User: The target is an anti-sigma factor antagonist from unclassified Verrucomicrobiota, possibly a single domain of it: MRGGRKSLIFLIFSEACAKLAQIFYKPRQPNMEITEEKSNDVSIIALNGRLNVTTTADLEKAFNKLFDENCTKILVDCRDLEYISSAGLRVLLAAAKQFKKISGEIALSGLSQNVKQVFEISGFTTIFPIYTTRDEAIKSF

The starting binder is a nanobody: QVQLVESGGALVQPGGSLRLSCAASGFTSPIDQVRWYRQAPGKEREWVAGMSLDFDRTSYEDSVKGRFTISRDDARNTVYLQMNSLKPEDTAVYYCNVLSDDDYWGQGTQVTVSS

Predicted complex (target, then binder):
């Protein structure tokens, strides 16, 4: 019998368990999470996880939404981006071309050393302004 | 199963040349970038050269620029590093690295530049 008394205890225990797991275990995000935020007139897309062929569609949808809303100042925050493939790079390039049509711009922030190397080899540092922190990127618009 | 096998490492005199090879097999996703890294004894692994296949671009670490050339032979699915004007400072284990659906690493090949 796993009724209501167990449900309440499970909720309390589940919260404590999640906090302990976060302290002692740092599991990688199962897929990619995209969080959308806004700071003044800058639209922020925060990426958490791995940007590959199986997760690029979600990023494309986020860019299309911002484009349809006529957002012109886009920050892709990569602080929690662990990995990027060629498919991910192509989505970023396509988005840059898309937003240029409405005089929009895309900046990046928080690239890890490994991800930054991928960008440098591909020449993306000449296409996208890249900042160390989210705050620096926001001020650049 | 993805495999990267480096070869061509040798003992050479300063001023000499070597060509490293990296045979790639087992990839089921497109190869996005090919890269060479090196690790000297007691030092961290450092990037040496890279090629973006989608953007047809090559780049090099400053100390090897003009001396090293990264290239690829699509017919043989092989990546090369031509190393000219070798210096004792180039002594290291050289690793092939391929970016595809993930990062893939070879086991390395030893290059020693000594009189």
């Amino acid at each position: 019998m796993r009724g209501g008394r167990k449900s309440l205890i499970f909720l309390i225990f589940s919260e404590a368990c999640a906090k302990l797991a976060q302290i002692f275990y740092k599991p990688r995000q199962p897929n990619m999470e995209i969080t959308e935020e806004k700071s003044n007139d800058v639209s922020i897309i925060a990426l958490n996880g791995r940007l590959n062929v199986t997760t690029t569609a979600d990023l494309e949808k986020a860019f299309n939404k911002l484009f349809d809303e006529n957002c012109t100042k886009i920050l892709v925050d990569c602080r929690d981006l662990e990995y990027i493939s060629s498919a991910g790079l192509r989505v970023l390039l396509a988005a840059a071309k898309q937003f240029k049509k409405i005089s929009g711009e895309i900046a990046l922030s928080g690239l890890s050393q490994n991800v930054k190397q991928v960008f440098e080899i591909s020449g993306f540092t000449t296409i996208f302004p890249i900042y160390t922190t989210r705050d620096e990127a926001i001020k650049s618009f | 199963q993805v495999q990267l096998v480096e070869s061509g490492g040798a003992l050479v005199q300063p001023g000499g040349s070597l060509r490293l090879s990296c045979a790639a097999s087992g990839f089921t996703s497109p190869i996005d970038q090919v890269r060479w890294y090196r690790q000297a004894p007691g030092k961290e692994r450092e990037w040496v050269a890279g090629m973006s296949l989608d953007f047809d671009r090559t780049s090099y670490e400053d100390s090897v620029k003009g001396r090293f050339t990264i290239s690829r032979d699509d017919a043989r699915n092989t990546v090369y590093l031509q190393m000219n004007s070798l210096k004792p400072e180039d002594t290291a284990v050289y690793y092939c690295n391929v970016l595809s659906d993930d990062d893939y690493w070879g086991q390395g090949t030893q290059v020693t530049v000594s009189s």

How does it sit?

Reply: All structures and binding outcomes here are computed predictions, not measurements. Numbering is sequential along each chain, with no antibody scheme.

The nanobody covers two helical stretches of the target and their neighboring loops. Its Gln33, Arg35, Trp47 and Ser52 gather around target Ile121. From CDR2, Phe55 lies against target Leu89, Ser122 and Phe124, while Asp54 forms a salt bridge with target Arg90. CDR3 reaches target Tyr83, Val118 and Arg50.

User: What happens with Asp32Ser and Asp54Gln in the binder?

Reply: Predicted binding is weaker. In CDR1, Ser32 still touches target Ser86 but loses the hydrogen bond to its backbone. Neutral Gln54 gives up both a hydrogen bond to target Ser86 and the salt bridge with Arg90. Either mutation could be responsible, and the starting design remains the current lead.

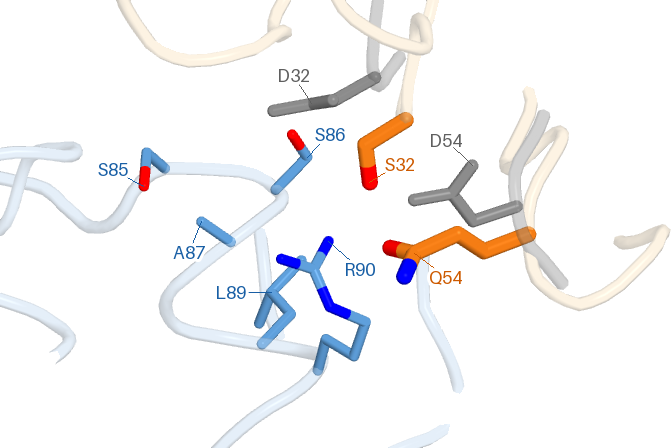
Asp32Ser and Asp54Gln near target Ser86 and Arg90, with old side chains gray, new ones orange and target residues blue. Each close-up shows one of several predicted models, with close polar atoms joined by dashes; a bond that most other predictions lack is treated as absent in the text.

User: And Ser52Met?

Reply: It is strongly disfavored by the calculation. Ser52 sits against target Ile121 and Ser122, whereas the mutant has no reliable placement. Methionine is probably too large for that space.

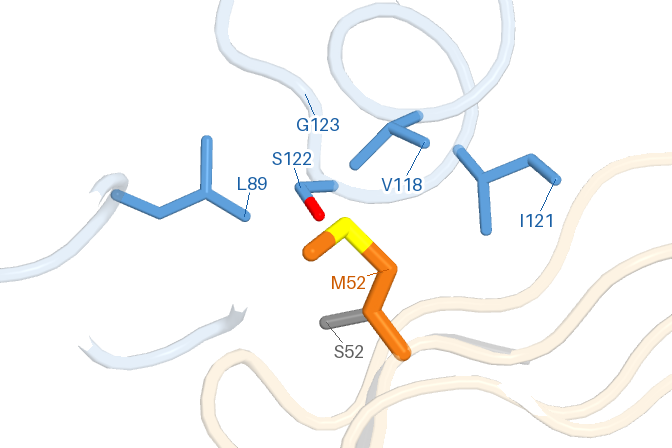
Ser52Met overlaid on the lead's pose, near target Ile121 and Ser122.

User: What does Gln33Asn do?

Reply: Predicted affinity is much lower, and the binding mode becomes uncertain. Gln33 packs against target Val118 and Ile121 and hydrogen-bonds to Ser122 and the Val118 backbone. Asparagine keeps the amide but is one carbon shorter, so it may not reach those partners.

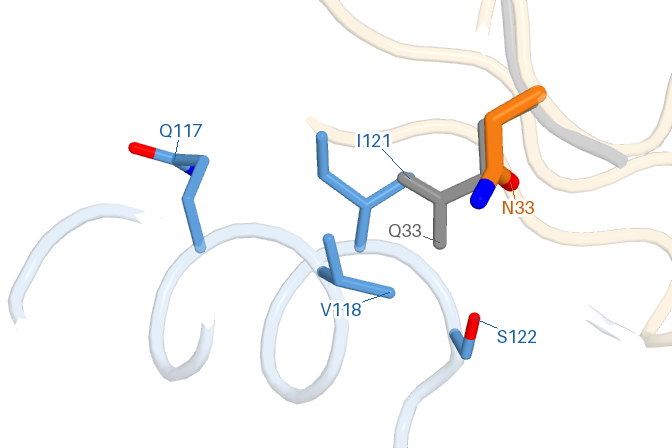
Gln33Asn overlaid on the lead's pose, near target Val118, Ile121 and Ser122.

User: How about Phe55Lys with Asp102Val?

Reply: The pair is predicted to impair binding severely, leaving no dependable pose. Lysine puts a charge where the ring met greasy target Leu89 and Phe124. In CDR3, valine cannot make Asp102's salt bridge with target Arg50. The two effects cannot be separated.

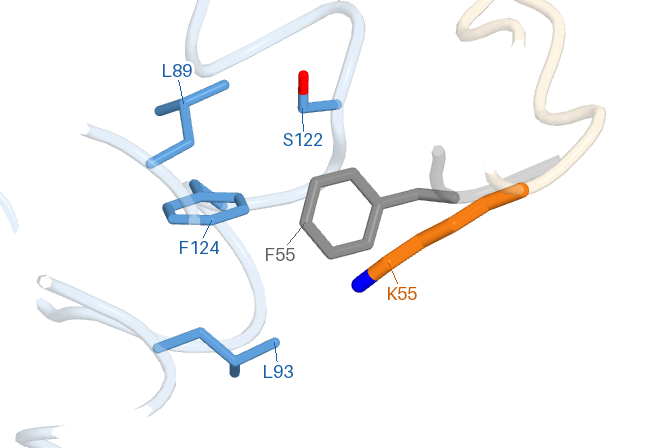
Phe55Lys overlaid on the lead's pose, near target Leu89 and Phe124.

User: What about Asp54Tyr and Asp101Ile?

Reply: This mutant is computed to be unfavorable. Tyr54 packs against target Ser86 and Arg90 and hydrogen-bonds to the arginine, but the salt bridge is gone. Ile101 gains a backbone hydrogen bond to target Arg50, which Asp101 only grazed. Losing the charge pair may outweigh those gains.

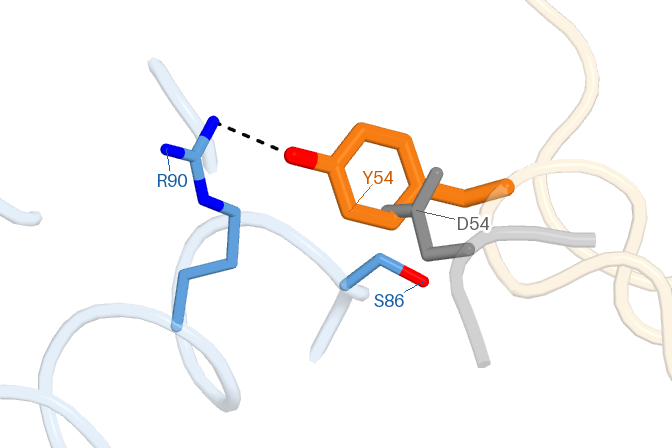
Asp54Tyr beside target Ser86 and Arg90.

User: And Ser52Arg plus Asp101Glu?

Reply: Predicted binding is far weaker, with no trustworthy pose. Asp101 has little contact to lose, so I suspect arginine crowds target Ile121 and Ser122, as methionine may have. Glu101 could also contribute.

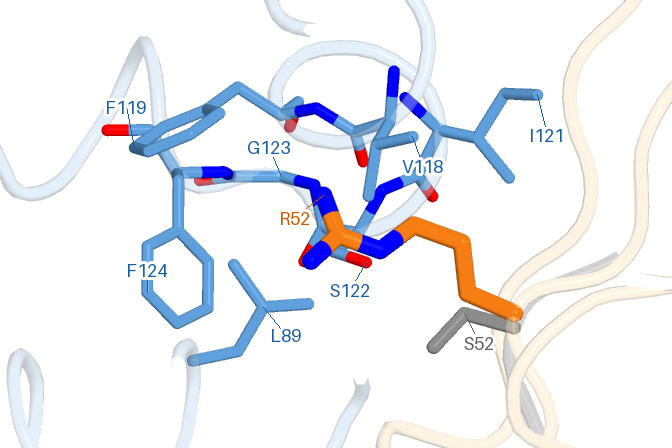
Ser52Arg overlaid on the lead's pose, near target Ile121 and Ser122.

User: What comes of Arg57Ser?

Reply: It is predicted to improve binding and becomes the current lead. Arg57, in CDR2, rested on target Ser122 and Gly123. Serine keeps the Ser122 contact and adds a hydrogen bond to the target's Ile121 backbone, which a short polar side chain seems well placed to reach. Binder Asp102 loses its salt bridge with target Arg50, so that pairing looks dispensable.

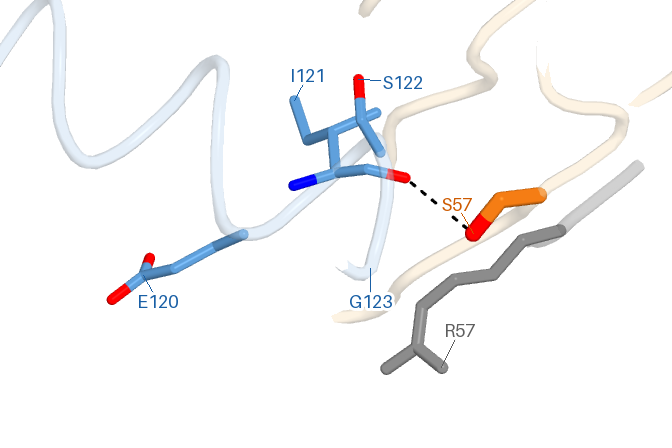
Arg57Ser beside target Ile121, Ser122 and Gly123.

User: With Ser57 in place, what do Gln33Leu and Phe55Met do?

Reply: The calculation strongly disfavors them and settles on no clear pose. Leucine cannot make Gln33's hydrogen bonds to target Val118 and Ser122. Methionine is hydrophobic but lacks the flat ring that, in the current lead, meets target Ser86, Leu89, Arg90 and Phe124. Either change might account for the result.

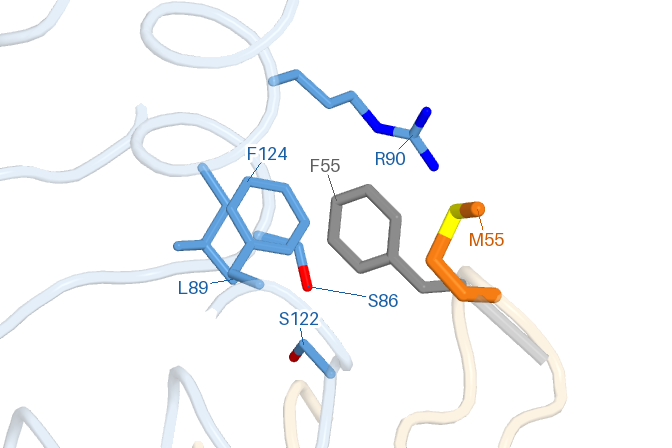
Phe55Met overlaid on the lead's pose, near target Leu89, Arg90 and Phe124.

User: How does Gly50Ile fare?

Reply: Predicted affinity is far lower, and the mutant cannot be placed reliably. Binder Gly50, in CDR2, only brushes target Ile121. A branched side chain there plausibly takes up room that Ile121 needs, so sparse contact need not mean free space.

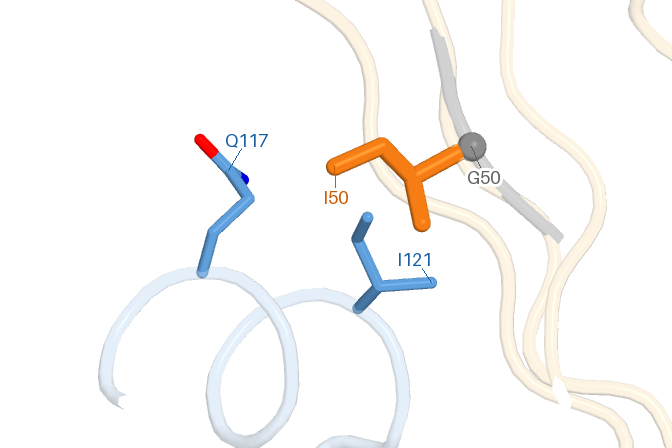
Gly50Ile overlaid on the lead's pose, near target Gln117 and Ile121.

User: What about Asp54Glu with Asp101Asn?

Reply: Predicted binding is stronger, and both mutations join the current lead. Glu54 keeps the salt bridge with target Arg90 and packs against it and Ser86, though it drops Asp54's hydrogen bond to Ser86 and backbone bond to Arg90.

Asp101 already bonds to target Arg50 through its backbone in the previous lead. Asn101 keeps that bond, adds one from its side chain, and takes over binder Ser100's backbone bond to target Tyr83. Neither mutation can be credited alone.

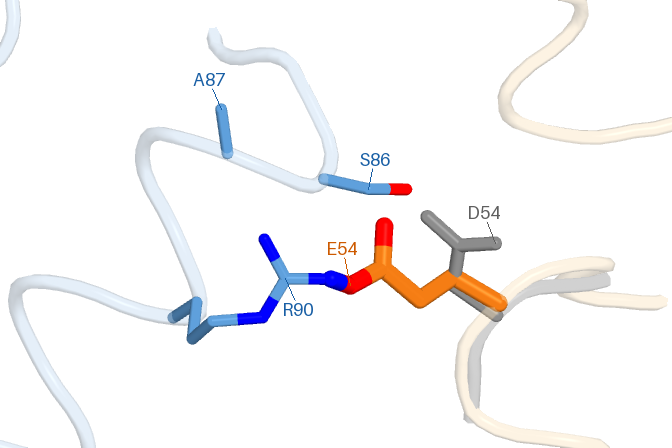
Asp54Glu beside target Ser86 and Arg90.

User: And Ser57Thr?

Reply: Predicted affinity is about the same, so Ser57 stays. Threonine makes the same hydrogen bond to the target's Ile121 backbone and the same contact with Ser122. The shared hydroxyl appears to be the useful feature.

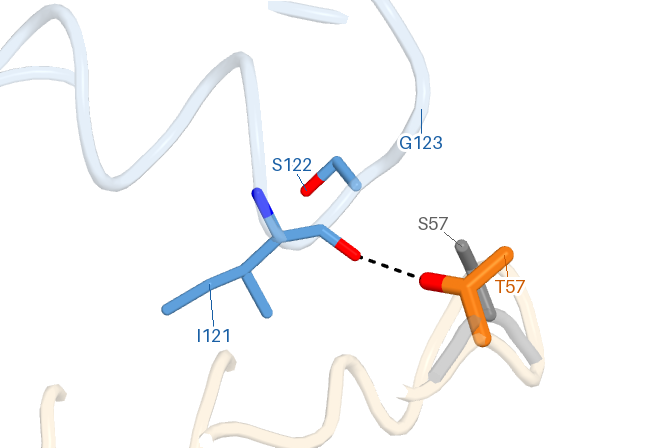
Ser57Thr beside target Ile121 and Ser122.

User: What does Leu99Ile do?

Reply: It is computed to be highly unfavorable. This CDR3 residue keeps touching target Tyr83 but leaves Val118. Elsewhere, binder Asp32 loses a hydrogen bond to target Tyr83, and binder Ser52 and Ser57 leave target Ser122. New contacts, including binder Arg35 with target Asn114, evidently do not compensate. Branching nearer the backbone may shift how the whole nanobody sits.

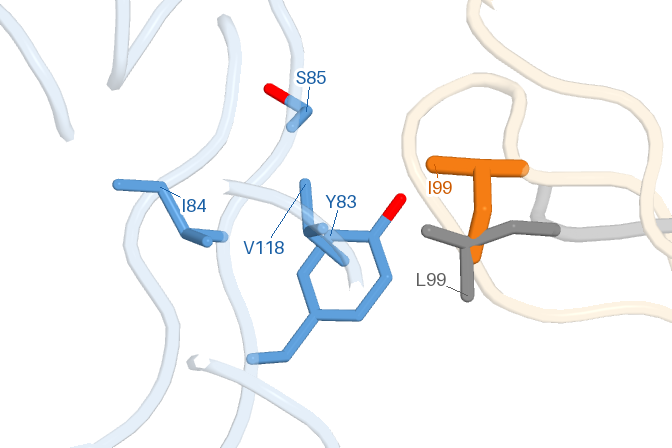
Leu99Ile near target Tyr83 and Val118.

User: How about Gly50Pro and Phe55Arg?

Reply: Predicted binding is much weaker, with no credible pose. Proline constrains the backbone and adds bulk near target Ile121, while arginine replaces the ring with a positive charge close to target Arg90. Either could be disruptive.

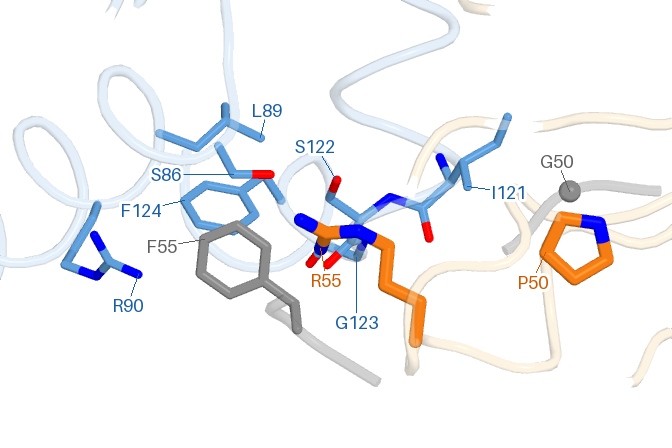
Gly50Pro and Phe55Arg overlaid on the lead's pose, near target Arg90, Ile121 and Phe124.

User: And Asn101Gly?

Reply: Predicted binding is essentially unchanged, and the current lead keeps Asn101. Glycine loses the side-chain hydrogen bond to target Arg50 but retains the backbone bonds to Arg50 and Tyr83. This position seems to work mainly through its main chain.

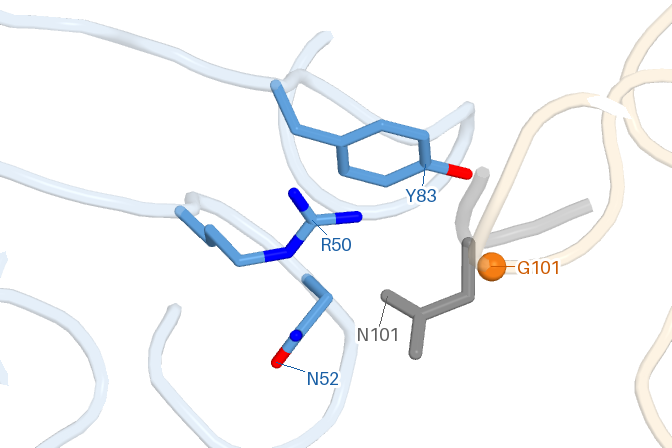
Asn101Gly near target Arg50, Asn52 and Tyr83.

User: What happens with Phe55Asp and Thr58Ser?

Reply: Together they are predicted to impair binding greatly, and the pose becomes unreliable. Thr58, in CDR2, hardly meets target Ile121. The likelier cause, though not isolated, is a small charged side chain replacing the ring against target Leu89 and Phe124.

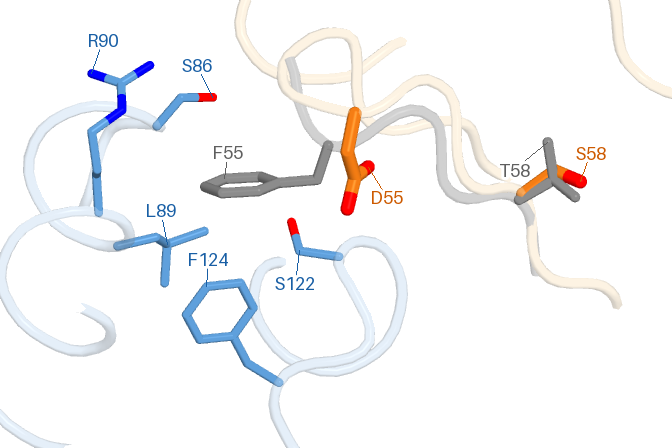
Phe55Asp overlaid on the lead's pose, near target Leu89, Arg90 and Phe124.

User: What about Ser52Ala?

Reply: It is favored by the calculation and becomes the current lead. Alanine packs against target Ile121 and Ser122 just as serine did. The hydroxyl made no hydrogen bond to the target, so a methyl may better suit this snug site, though the contacts alone do not explain the gain. Binder Leu99 also loses contact with target Tyr83 and Val118, so those lost contacts cannot simply explain Leu99Ile.

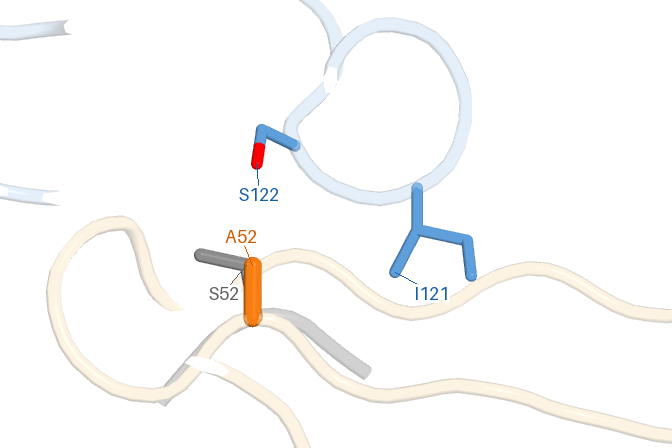
Ser52Ala beside target Ile121 and Ser122.

User: Which design is best overall?

Reply: The one combining Ser52Ala, Asp54Glu, Arg57Ser and Asp101Asn. Its interface is confidently modelled, and its predicted binding is far stronger than the starting design's.

Its sequence is: QVQLVESGGALVQPGGSLRLSCAASGFTSPIDQVRWYRQAPGKEREWVAGMALEFDSTSYEDSVKGRFTISRDDARNTVYLQMNSLKPEDTAVYYCNVLSNDDYWGQGTQVTVSS

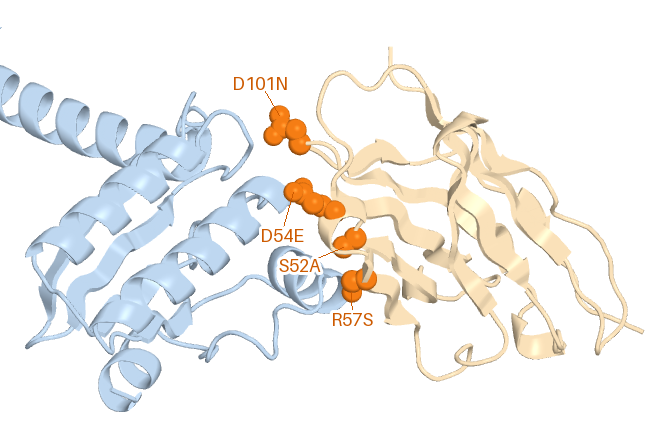
The whole final complex, with the target pale blue, the binder pale orange and the mutated side chains as orange spheres.

User: So what does this target want from a binder?

Reply: The predictions favor a close fit around target Ile121 and Ser122. On the binder, that means glycine at 50, alanine at 52, serine or threonine at 57, and Gln33's long amide, with Arg35 and Trp47 alongside.

They also favor an acid at binder position 54 facing target Arg90, and Phe55 against target Leu89 and Phe124, although neither position was mutated alone. At the edges, binder Asp32 hydrogen-bonds to target Tyr83 and Ser86, Tyr37 to target Gln117, and the backbone at 101 to target Arg50 and Tyr83, where asparagine and glycine serve about equally.

The predictions argue against bulk at binder positions 50 or 52, a shorter amide at 33 and isoleucine at 99, and more tentatively against removing the charge at 54 or the ring at 55.